Designing an antibody Fv against a colicin E3/pyocin S6 family cytotoxin

How does a binder grip a surface where hydrophobic side chains lie among charges and exposed backbone? Covering nonpolar atoms is favorable, but each polar group stripped of water needs a new partner. This site on a colicin E3/pyocin S6 family cytotoxin from Bacillota, made mostly of loops with some helix and strand, poses that problem.

The target sequence is: MRIFNVQKQESVVWKSFDSVRGTDRKSAGFGRDKRYYEWDHTHNDIEVYDNKGRHLGSMNPETGEMYKSKVEGRKIDI

The starting antibody Fv is: VH: QVQLVQSGAEVKKPGASVKVSCETSGYTFIDGSLSWVRQAPGHGLEWMGWILFQTGFANYAQKLQGRVTMTTDTSTSTAYMELRSLRSDDTAVYYCARLPYFEKGRSYWGQGTLVTVSS VL: DIQMTQSPSSVSASVGDRVTITCRASQGIRNFLAWFQHKPGKAPKLLIYAASNLESGVPSRFSGSGSGTDFTLTISSLQPEDFATYYCQQSLTATRTFGQGTRLEIK

Predicted structure:
């Protein structure tokens, strides 16, 4: 179910992140503070992952605030 | 432990600028935005804007657009709010804050910074 | 911007009383609403998030309800430490907004 109405192309929060070449993923920061972001088309929110690809929660695409807790064990390949 | 520690009180004359700092500790602050909120004496809380800590992208309240600048320094985990062309009605306590929503509450506030604007 | 209007602006009540404060949004905000308590000289304190969820460490006499545009904060039996100003805030859109506040005073 979609939670936020802003479209991916309209999210200034999403646009503020750096593109990751060859993917739909975004990033920001470096080292252990590096974060990865993926757009969630089901909820229209932003999934946030740490520098090792571990899920940290979900972000409101309009405010940049974390609004959902992490899903334990969820990861992405970095 | 999450903390927001703000710079000390300031006294300014009309037309001057003020820059308030907010030093954050705890890695969760880099995962989202940080807001600035003020309260003038006898008035309610006023949201001023937010900044994304990692990118420096900021969104300002419309009435303050053009007079306010928010920045971050990720190397020191510090956010800044600068308000220019000060007027007497800018006298207020200024807070930096991580504001809550939806699934996990938790809000974190700095201790507040009194800025007094008087001639 | 979404306007948040609180009622009443102030209320005078006694210890033990039940108090209800309302907040109305100018547009639907689903349950993206928080309630804060604010005492002079202190930072605001979160009471309720997502319209109805009690924040950790907040006494159970506080409760929130509502969705869409109409929301309430209820204090079931006032205690001396509850005399403060209460604010609602919407968190759905990029421009966050607070209600104007409701001052709760001892009668």
């Amino acid at each position: 179910m979609r939670i936020f109405n802003v479209q991916k192309q309209e999210s200034v929060v999403w646009k503020s992140f750096d593109s990751v070449r060859g993917t739909d993923r975004k990033s920001a920061g470096f080292g252990r503070d590096k974060r990865y972001y993926e757009w969630d088309h089901t909820h229209n929110d932003i999934e946030v992952y740490d520098n090792k690809g571990r899920h940290l929660g979900s972000m409101n695409p309009e405010t940049g605030e974390m609004y959902k807790s992490k899903v334990e064990g969820r990861k992405i390949d970095i | 432990q999450v903390q927001l520690v703000q710079s000390g009180a300031e006294v300014k004359k009309p037309g001057a600028s003020v820059k308030v700092s907010c030093e954050t500790s705890g890695y969760t602050f880099i995962d989202g935005s940080l807001s600035w909120v003020r309260q003038a004496p006898g008035h309610g809380l006023e949201w001023m804007g937010w900044i994304l800590f990692q990118t420096g992208f900021a969104n300002y309240a419309q009435k303050l657009q053009g007079r306010v600048t928010m920045t971050t320094d990720t190397s020191t985990s510090t956010a800044y709010m600068e308000l220019r062309s000060l007027r007497s009605d800018d006298t207020a306590v200024y807070y930096c804050a991580r504001l809550p929503y939806f699934e996990k509450g938790r809000s974190y506030w700095g201790q507040g910074t009194l800025v007094t604007v008087s001639s | 911007d979404i306007q948040m209007t609180q009622s009443p602006s102030s209320v005078s009540a006694s210890v033990g009383d039940r108090v209800t404060i309302t907040c109305r949004a100018s547009q639907g905000i689903r349950n993206f609403l928080a309630w804060f308590q604010h005492k002079p000289g202190k930072a605001p304190k979160l009471l309720i998030y997502a319209a109805s969820n009690l924040e950790s460490g907040v006494p159970s006499r506080f409760s929130g309800s509502g969705s869409g545009t109409d929301f309430t904060l209820t204090i079931s039996s006032l205690q001396p430490e509850d005399f403060a100003t209460y604010y609602c805030q919407q968190s759905l859109t990029a421009t966050r907004t607070f209600g104007q506040g409701t001052r709760l005073e001892i009668k």

Every structure and binding outcome described here is computed rather than measured. Numbering is sequential along each chain. Binder residues carry the label VH or VL, and unlabelled residues belong to the target.

At the start, VH CDR2 covers the helical residues Val12, Val13 and Ser16, while VH Ser33 hydrogen-bonds to the backbone of Thr63 and Gly64. VH CDR3 runs along Met66 to Ser69, and VL Phe32 rests against Ile3 and Phe4. Salt bridges join VH Asp31 to Arg35 and VL Arg96 to Glu65.

Mutant 1. VH Leu99Ser, in CDR3, is predicted to improve binding greatly. The leucine only grazes Glu65, whereas the serine lies against it and forms a hydrogen bond. A small polar side chain probably suits the space beside this carboxylate better than a bulky hydrocarbon does. This mutant becomes the running best.

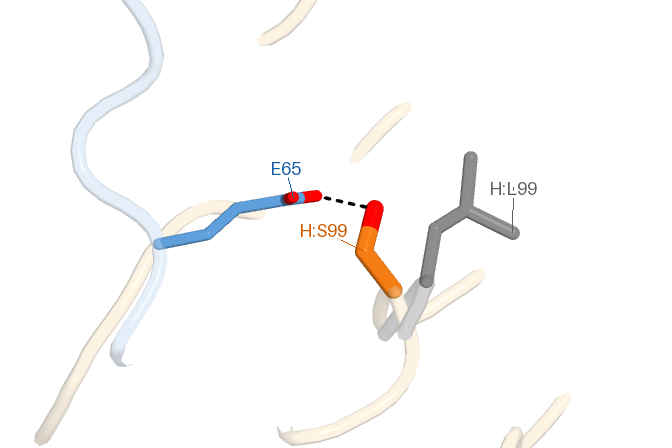
VH Leu99Ser beside Glu65, with the old side chain gray, the new one orange and target residues blue. Throughout, dashed lines are the polar contacts of just the one model drawn; some don't hold up in repeat predictions, and the text doesn't count them.

Mutant 2. With VH Thr55Lys and VH Tyr101Val, computed binding goes down. The CDR2 threonine lies against Ser16 and Phe17; the lysine keeps Phe17, hydrogen-bonds to the Ser16 backbone, reaches Ala28 and pairs with Asp18. In CDR3, however, valine hardly reaches Met66, which the tyrosine covers. Lost aromatic packing may outweigh the new salt bridge, and neither substitution is kept.

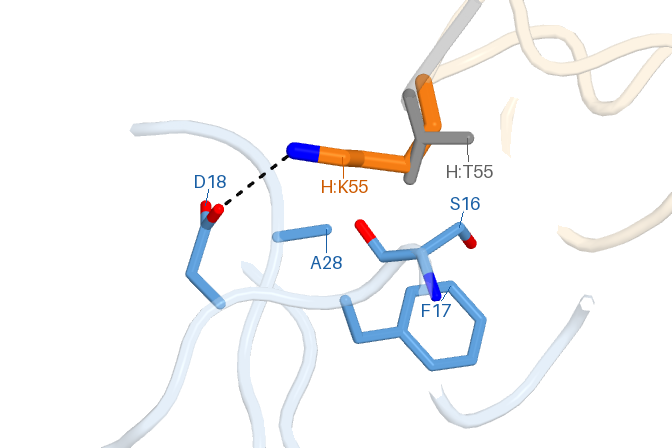
VH Thr55Lys with target Ser16, Phe17, Asp18 and Ala28.

Mutant 3. Combining VH Ser99Leu with VH Phe102Gly is expected to hurt. Leucine removes the hydrogen bond to Glu65, while glycine gives up the phenylalanine's packing against Tyr67 and its backbone hydrogen bond to Met66. Reversing the first substitution could explain the decline by itself, so the glycine cannot be judged here.

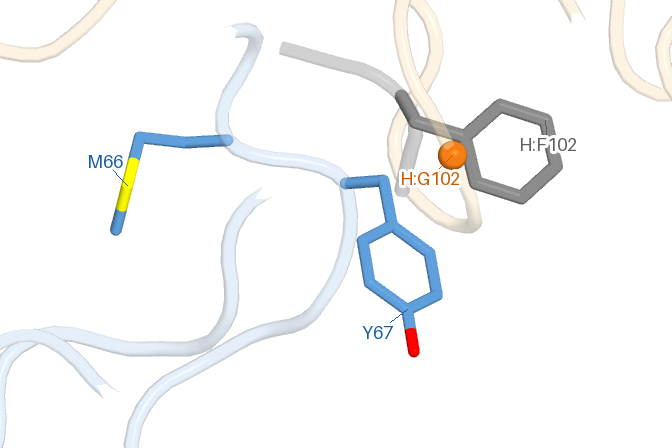
VH Phe102Gly next to target Met66 and Tyr67.

Mutant 4. The mutant carrying VH Glu103Asp and VL Phe32Tyr is predicted to bind more weakly. The shorter CDR3 acid preserves the contact with Lys68 and the hydrogen bonds to Ser69. The CDR1 tyrosine still meets Ile3 and Phe4 but loses Tyr67, and VL Leu92 loses a backbone hydrogen bond to Asn60. The added hydroxyl may fit this nonpolar patch poorly, although its effect is not isolated.

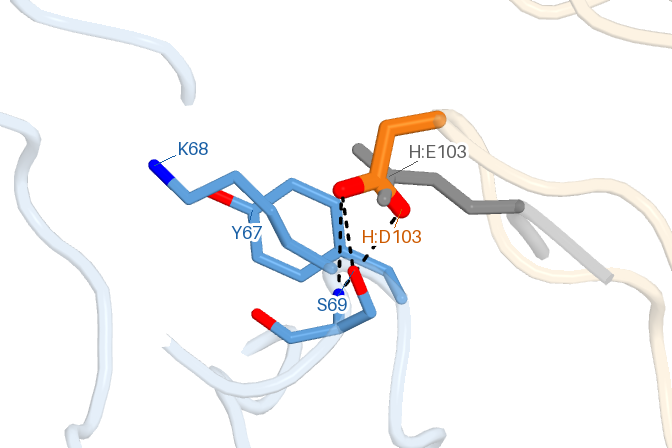
VH Glu103Asp alongside target Tyr67, Lys68 and Ser69.

Mutant 5. Together, VH Ile30Thr and VL Thr93Asn are predicted to impair binding. In VH CDR1, packing against Asp33 and Arg35 gives way to a hydrogen bond with Arg35. In VL CDR3, the asparagine largely loses the threonine's contact with Glu62. Because water competes for hydrogen bonds, the new one may not repay the lost packing.

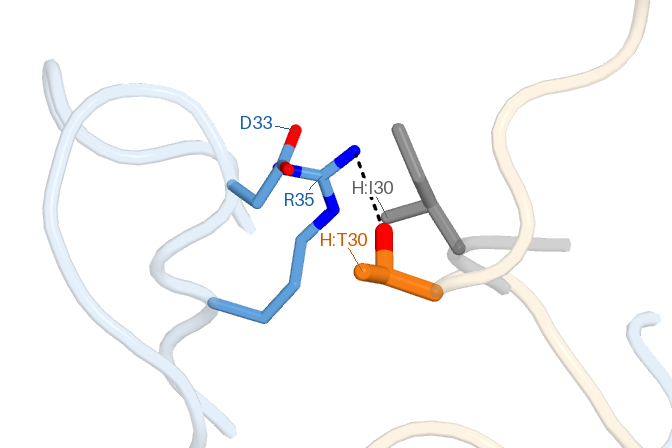
VH Ile30Thr with target Asp33 and Arg35.

Mutant 6. VL Arg96Trp, in CDR3, leaves computed binding about the same. Tryptophan stays against Glu65 but gives up the arginine's salt bridge to it and the contact with Thr63. Either that ion pair contributes little overall, or the broad ring compensates. The running best remains mutant 1.

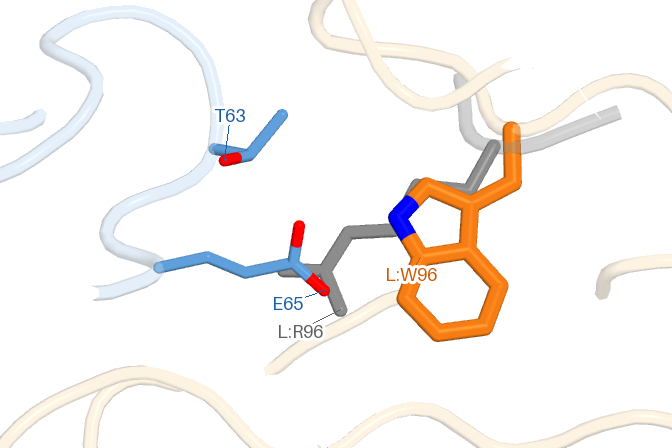
VL Arg96Trp near target Thr63 and Glu65.

Mutant 7. VL Arg30Leu with VL Leu92Met is expected to make little difference. The CDR1 leucine only brushes Ile3, where the arginine makes firm contact. The CDR3 methionine loses packing with Phe4 but retains the backbone hydrogen bond to Asn60. These side-chain contacts appear to matter little, and the pair is not carried forward.

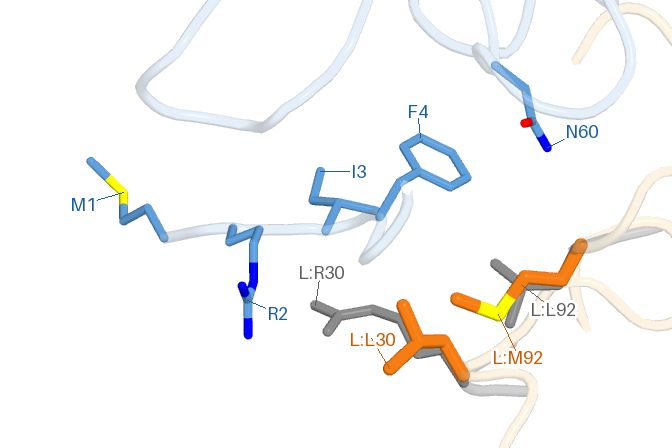
VL Leu92Met and VL Arg30Leu with target Met1 to Phe4 and Asn60.

Mutant 8. With VH Gly105Gln and VL Ala94Arg, both in CDR3 loops, computed binding goes up. Neither residue at VH 105 touches the target steadily. The alanine merely skirts Glu62 and Thr63, whereas the long arginine reaches Val12. Elsewhere, VH Tyr101 gains Tyr67 and Ser69 and VH Ser33 settles against Gly64, while VH Phe102 and VH Glu103 lose contacts. The benefit may come from this rearrangement, and neither substitution can claim it alone. Both enter the running best.

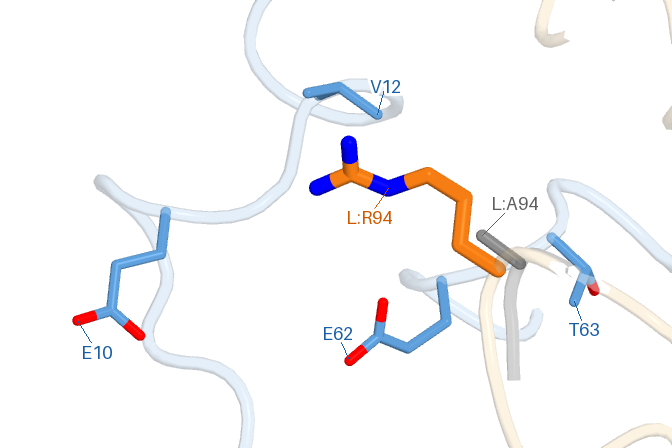
VL Ala94Arg with target Glu10, Val12, Glu62 and Thr63.

Mutant 9. The combination of VH Phe57Leu, VH Phe102Gly and VL Arg96Leu is predicted to bind more tightly. In VH CDR2, leucine keeps Val12 and Ser16 and adds Val13, suggesting that a branched aliphatic side chain fits the helix well. VH Phe102 has no steady contact left to lose, and glycine makes none. VL Leu96 keeps Thr63 without the Glu65 salt bridge, which again looks dispensable. All three join the running best, their separate shares unknown.

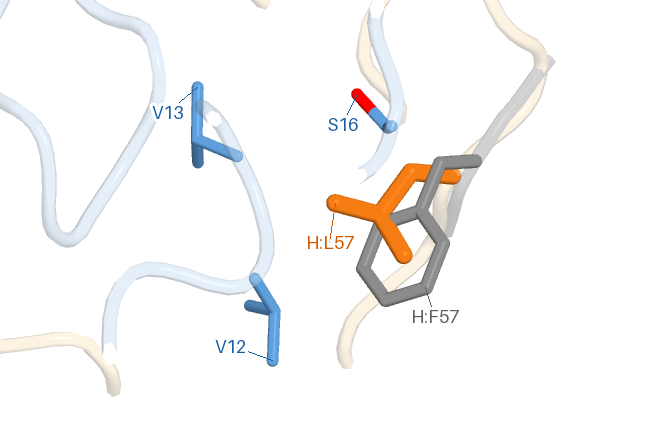
VH Phe57Leu against target Val12, Val13 and Ser16.

Mutant 10. VH Gly32Arg, VH Ser99Asp and VL Arg30Lys together are predicted to impair binding severely. The complex cannot be modelled reliably, so the new contacts are unknown. Beforehand, the glycine lies near Met59, Gly64 and Met66, the serine bonds to Glu65, and the VL arginine touches Ile3. Crowding at VH 32 and repulsion between VH Asp99 and Glu65 are both plausible causes.

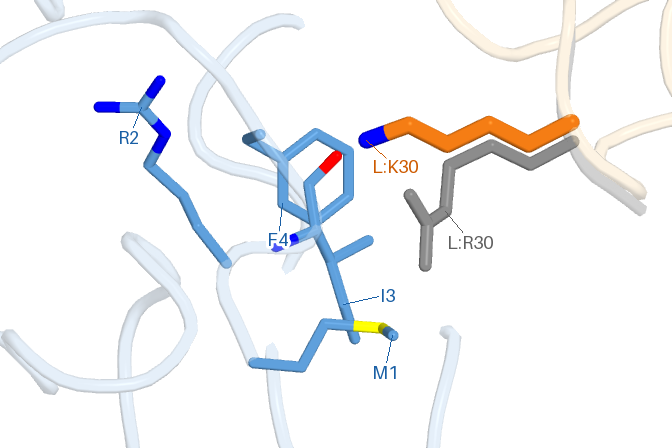
VL Arg30Lys, laid onto the earlier design's pose, with target Met1 to Phe4.

Mutant 11. Pairing VH Asp31Tyr with VH Ser99Gly is expected to help. The CDR1 tyrosine gives up the salt bridge to Arg35 but still lies against Arg35 and Met66, and it extends to Leu56. Broader nonpolar contact plausibly repays the lost charge pair. Glycine loses the hydrogen bond to Glu65, which suggests that serine's earlier advantage owes much to its small size. This mutant becomes the running best.

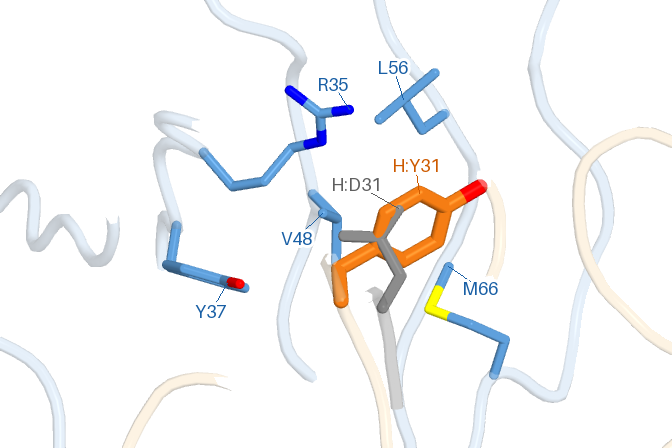
VH Asp31Tyr among target Arg35, Tyr37, Val48, Leu56 and Met66.

Mutant 12. With VL Phe32Val and VL Thr93Val, the Fv is predicted to bind more weakly. The phenylalanine spans Ile3, Phe4 and Tyr67, but its replacement reaches only Phe4. VL 93 stays at the margin of Glu62 and Thr63 either way. VH Tyr101 also loses Tyr67, so the missing ring is the likelier cause, and a new salt bridge from VH Glu103 to Lys70 does not rescue the mutant.

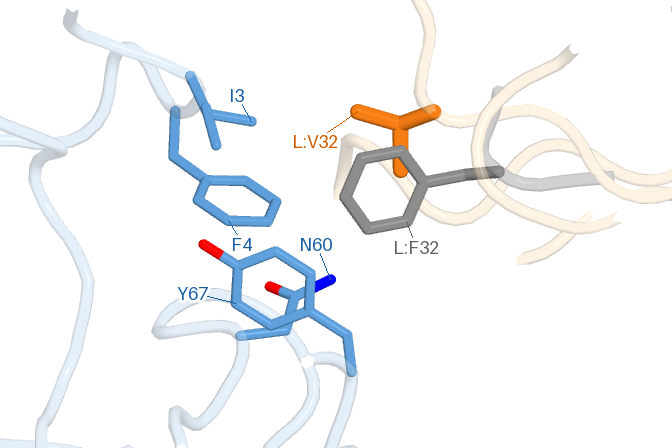
VL Phe32Val with target Ile3, Phe4, Asn60 and Tyr67.

Mutant 13. When VH Leu57Asn accompanies VL Ser91Leu, computed binding goes down. Asparagine keeps Ser16 but loses Val12 and Val13, while the backbone hydrogen bond from VL 91 in CDR3 to Asn60 survives. A polar amide is probably a poorer partner for the valines than either leucine or phenylalanine, though added bulk at VL 91 may also cost something.

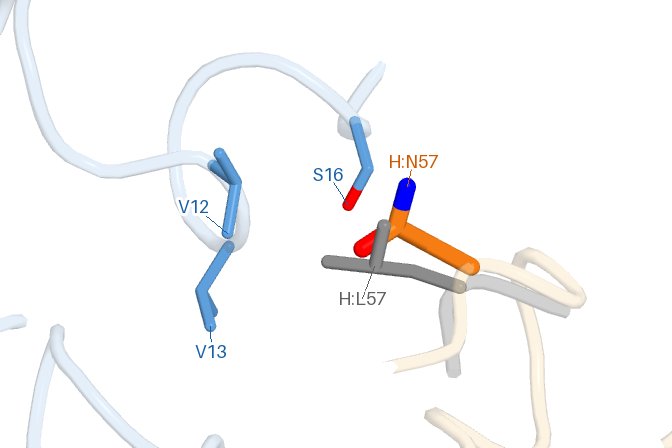
VH Leu57Asn beside target Val12, Val13 and Ser16.

Mutant 14. VH Gly102Leu plus VL Arg94Leu is expected to hurt badly. The VH leucine meets Tyr67, where glycine only brushes Met66. The VL leucine presses against Glu62, replacing arginine's now faint contacts with Val12, Glu62 and Thr63. Added packing does not explain so large a loss. Exchanging a positive charge for hydrocarbon beside Glu62 may be costly, as may losing glycine's flexibility.

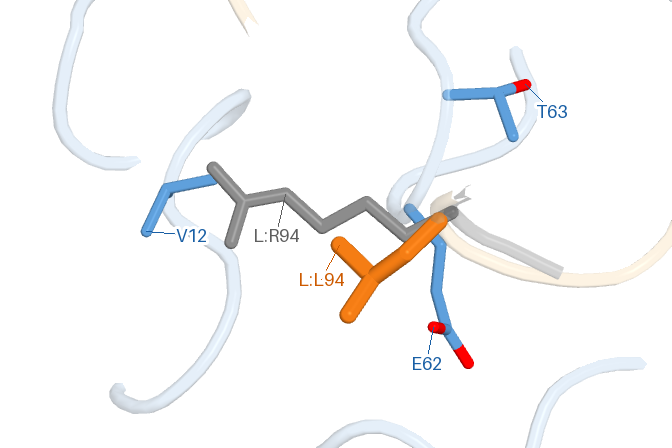
VL Arg94Leu near target Val12, Glu62 and Thr63.

Mutant 15. With VH Ser33Glu and VL Thr93Val, computed binding goes down sharply. No dependable arrangement of the complex emerges. In the running best, the CDR1 serine fits against the backbone of Thr63 and Gly64, while the VL threonine hardly engages the target. A longer, negative side chain so near Glu65 is therefore the stronger suspect.

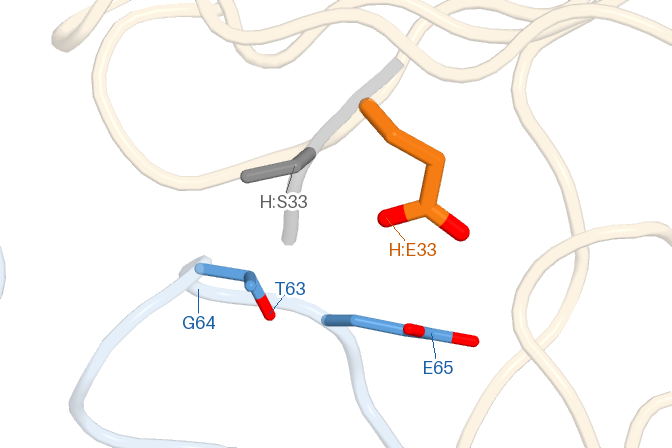
VH Ser33Glu with target Thr63, Gly64 and Glu65.

Mutant 16. A mutant with VH Gly32Arg, VH Ser33Gly and VL Leu96Phe is predicted to bind far more weakly. The arginine, like the glycine it replaces, makes only glancing contact. The serine's hydrogen bonds to Thr63 and Gly64 vanish, and VH Tyr31 leaves Leu56 and Met66 for Asp33. VH CDR1 seems to be displaced, and the phenylalanine's closer packing against Thr63 and Glu65 does not compensate.

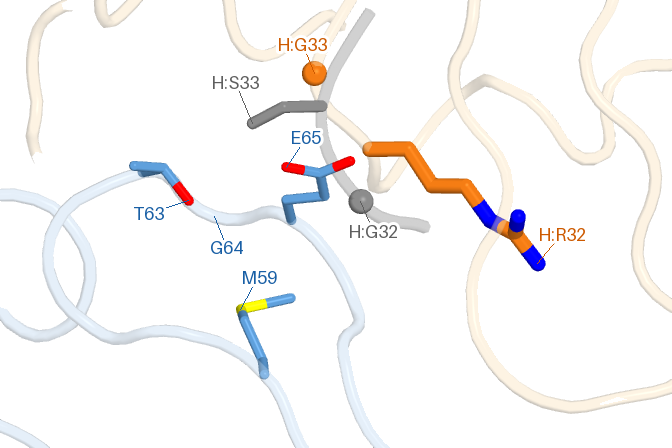
VH Ser33Gly and VH Gly32Arg with target Met59, Thr63, Gly64 and Glu65.

Mutant 17. VH Ser33Tyr alone is predicted to impair binding greatly. Tyrosine contacts Glu65 but forfeits the hydrogen bonds to Thr63 and Gly64. VH Tyr31 again loses Leu56 and Met66, and VH Leu52 loses Phe17. This single substitution isolates the position and suggests that the serine's close fit also seats neighboring side chains.

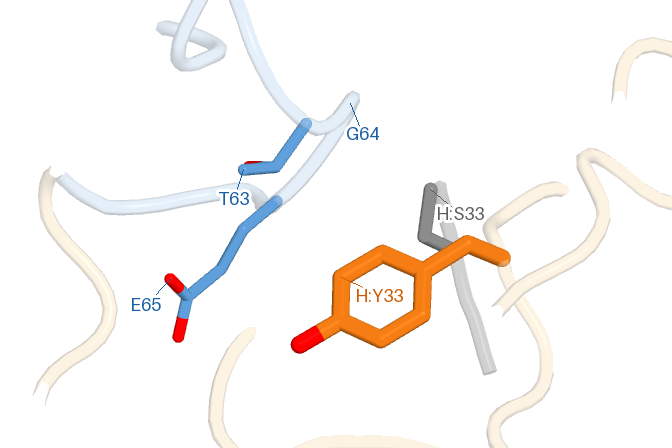
VH Ser33Tyr beside target Thr63, Gly64 and Glu65.

Mutant 18. VH Gly102Asp with VL Arg30Ile is expected to hurt. Aspartate adds only glancing contacts with Lys68 and Ser69 to glycine's faint one with Met66, and isoleucine keeps the arginine's contact with Ile3. The contacts offer no clear explanation, though an unpaired charge or a less flexible VH CDR3 could contribute. Neither substitution is kept.

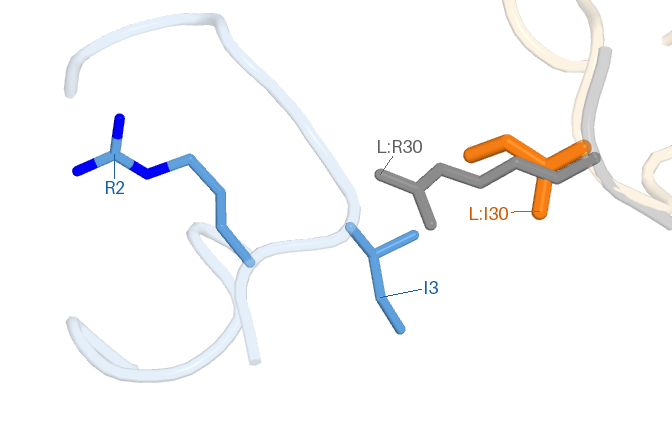
VL Arg30Ile next to target Arg2 and Ile3.

The overall best is mutant 11, which has a confidently modelled interface and is predicted to bind far more tightly than the start. It carries VH Asp31Tyr, VH Phe57Leu, VH Leu99Gly, VH Phe102Gly, VH Gly105Gln, VL Ala94Arg and VL Arg96Leu.

Its sequence is: VH: QVQLVQSGAEVKKPGASVKVSCETSGYTFIYGSLSWVRQAPGHGLEWMGWILFQTGLANYAQKLQGRVTMTTDTSTSTAYMELRSLRSDDTAVYYCARGPYGEKQRSYWGQGTLVTVSS VL: DIQMTQSPSSVSASVGDRVTITCRASQGIRNFLAWFQHKPGKAPKLLIYAASNLESGVPSRFSGSGSGTDFTLTISSLQPEDFATYYCQQSLTRTLTFGQGTRLEIK

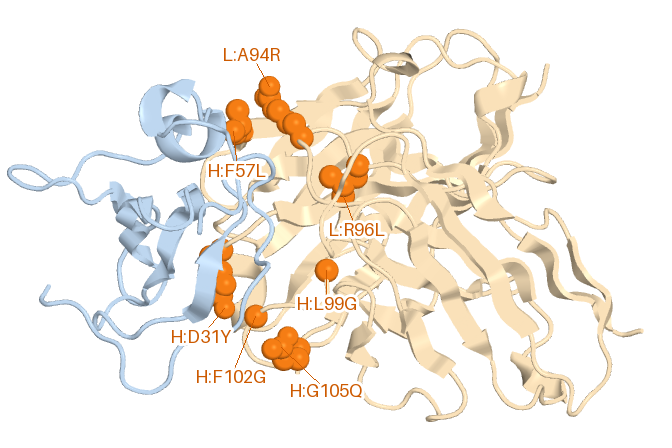
The final complex, with the target pale blue, the binder pale orange and side chains that differ from the start as orange spheres.

Against this target, the predictions favor hydrogen bonds involving backbone, surrounded by well-fitted nonpolar packing. Serine at VH 33 engages the backbone of Thr63 and Gly64, and the backbone of VL 91 and VL 92 bonds to Asn60. The favored packing comes from tyrosine at VH 31 over Arg35, Leu56 and Met66, tyrosine at VH 101 along Met66 to Lys68, leucine at VH 57 on the helical valines, and phenylalanine at VL 32 across Ile3, Phe4 and Tyr67. Small residues are favored at VH 99, glycine at VH 32 and VH 102, and arginine at VL 94, although most of these preferences rest on combined substitutions.

The starting salt bridges appear replaceable, and extra contacts alone do not ensure better computed binding. The predictions argue against bulk or charge at VH 32, VH 33 and VH 99, against shrinking the aromatic residues at VH 101 and VL 32, and against polar replacements for the packing residues at VH 30 and VH 57.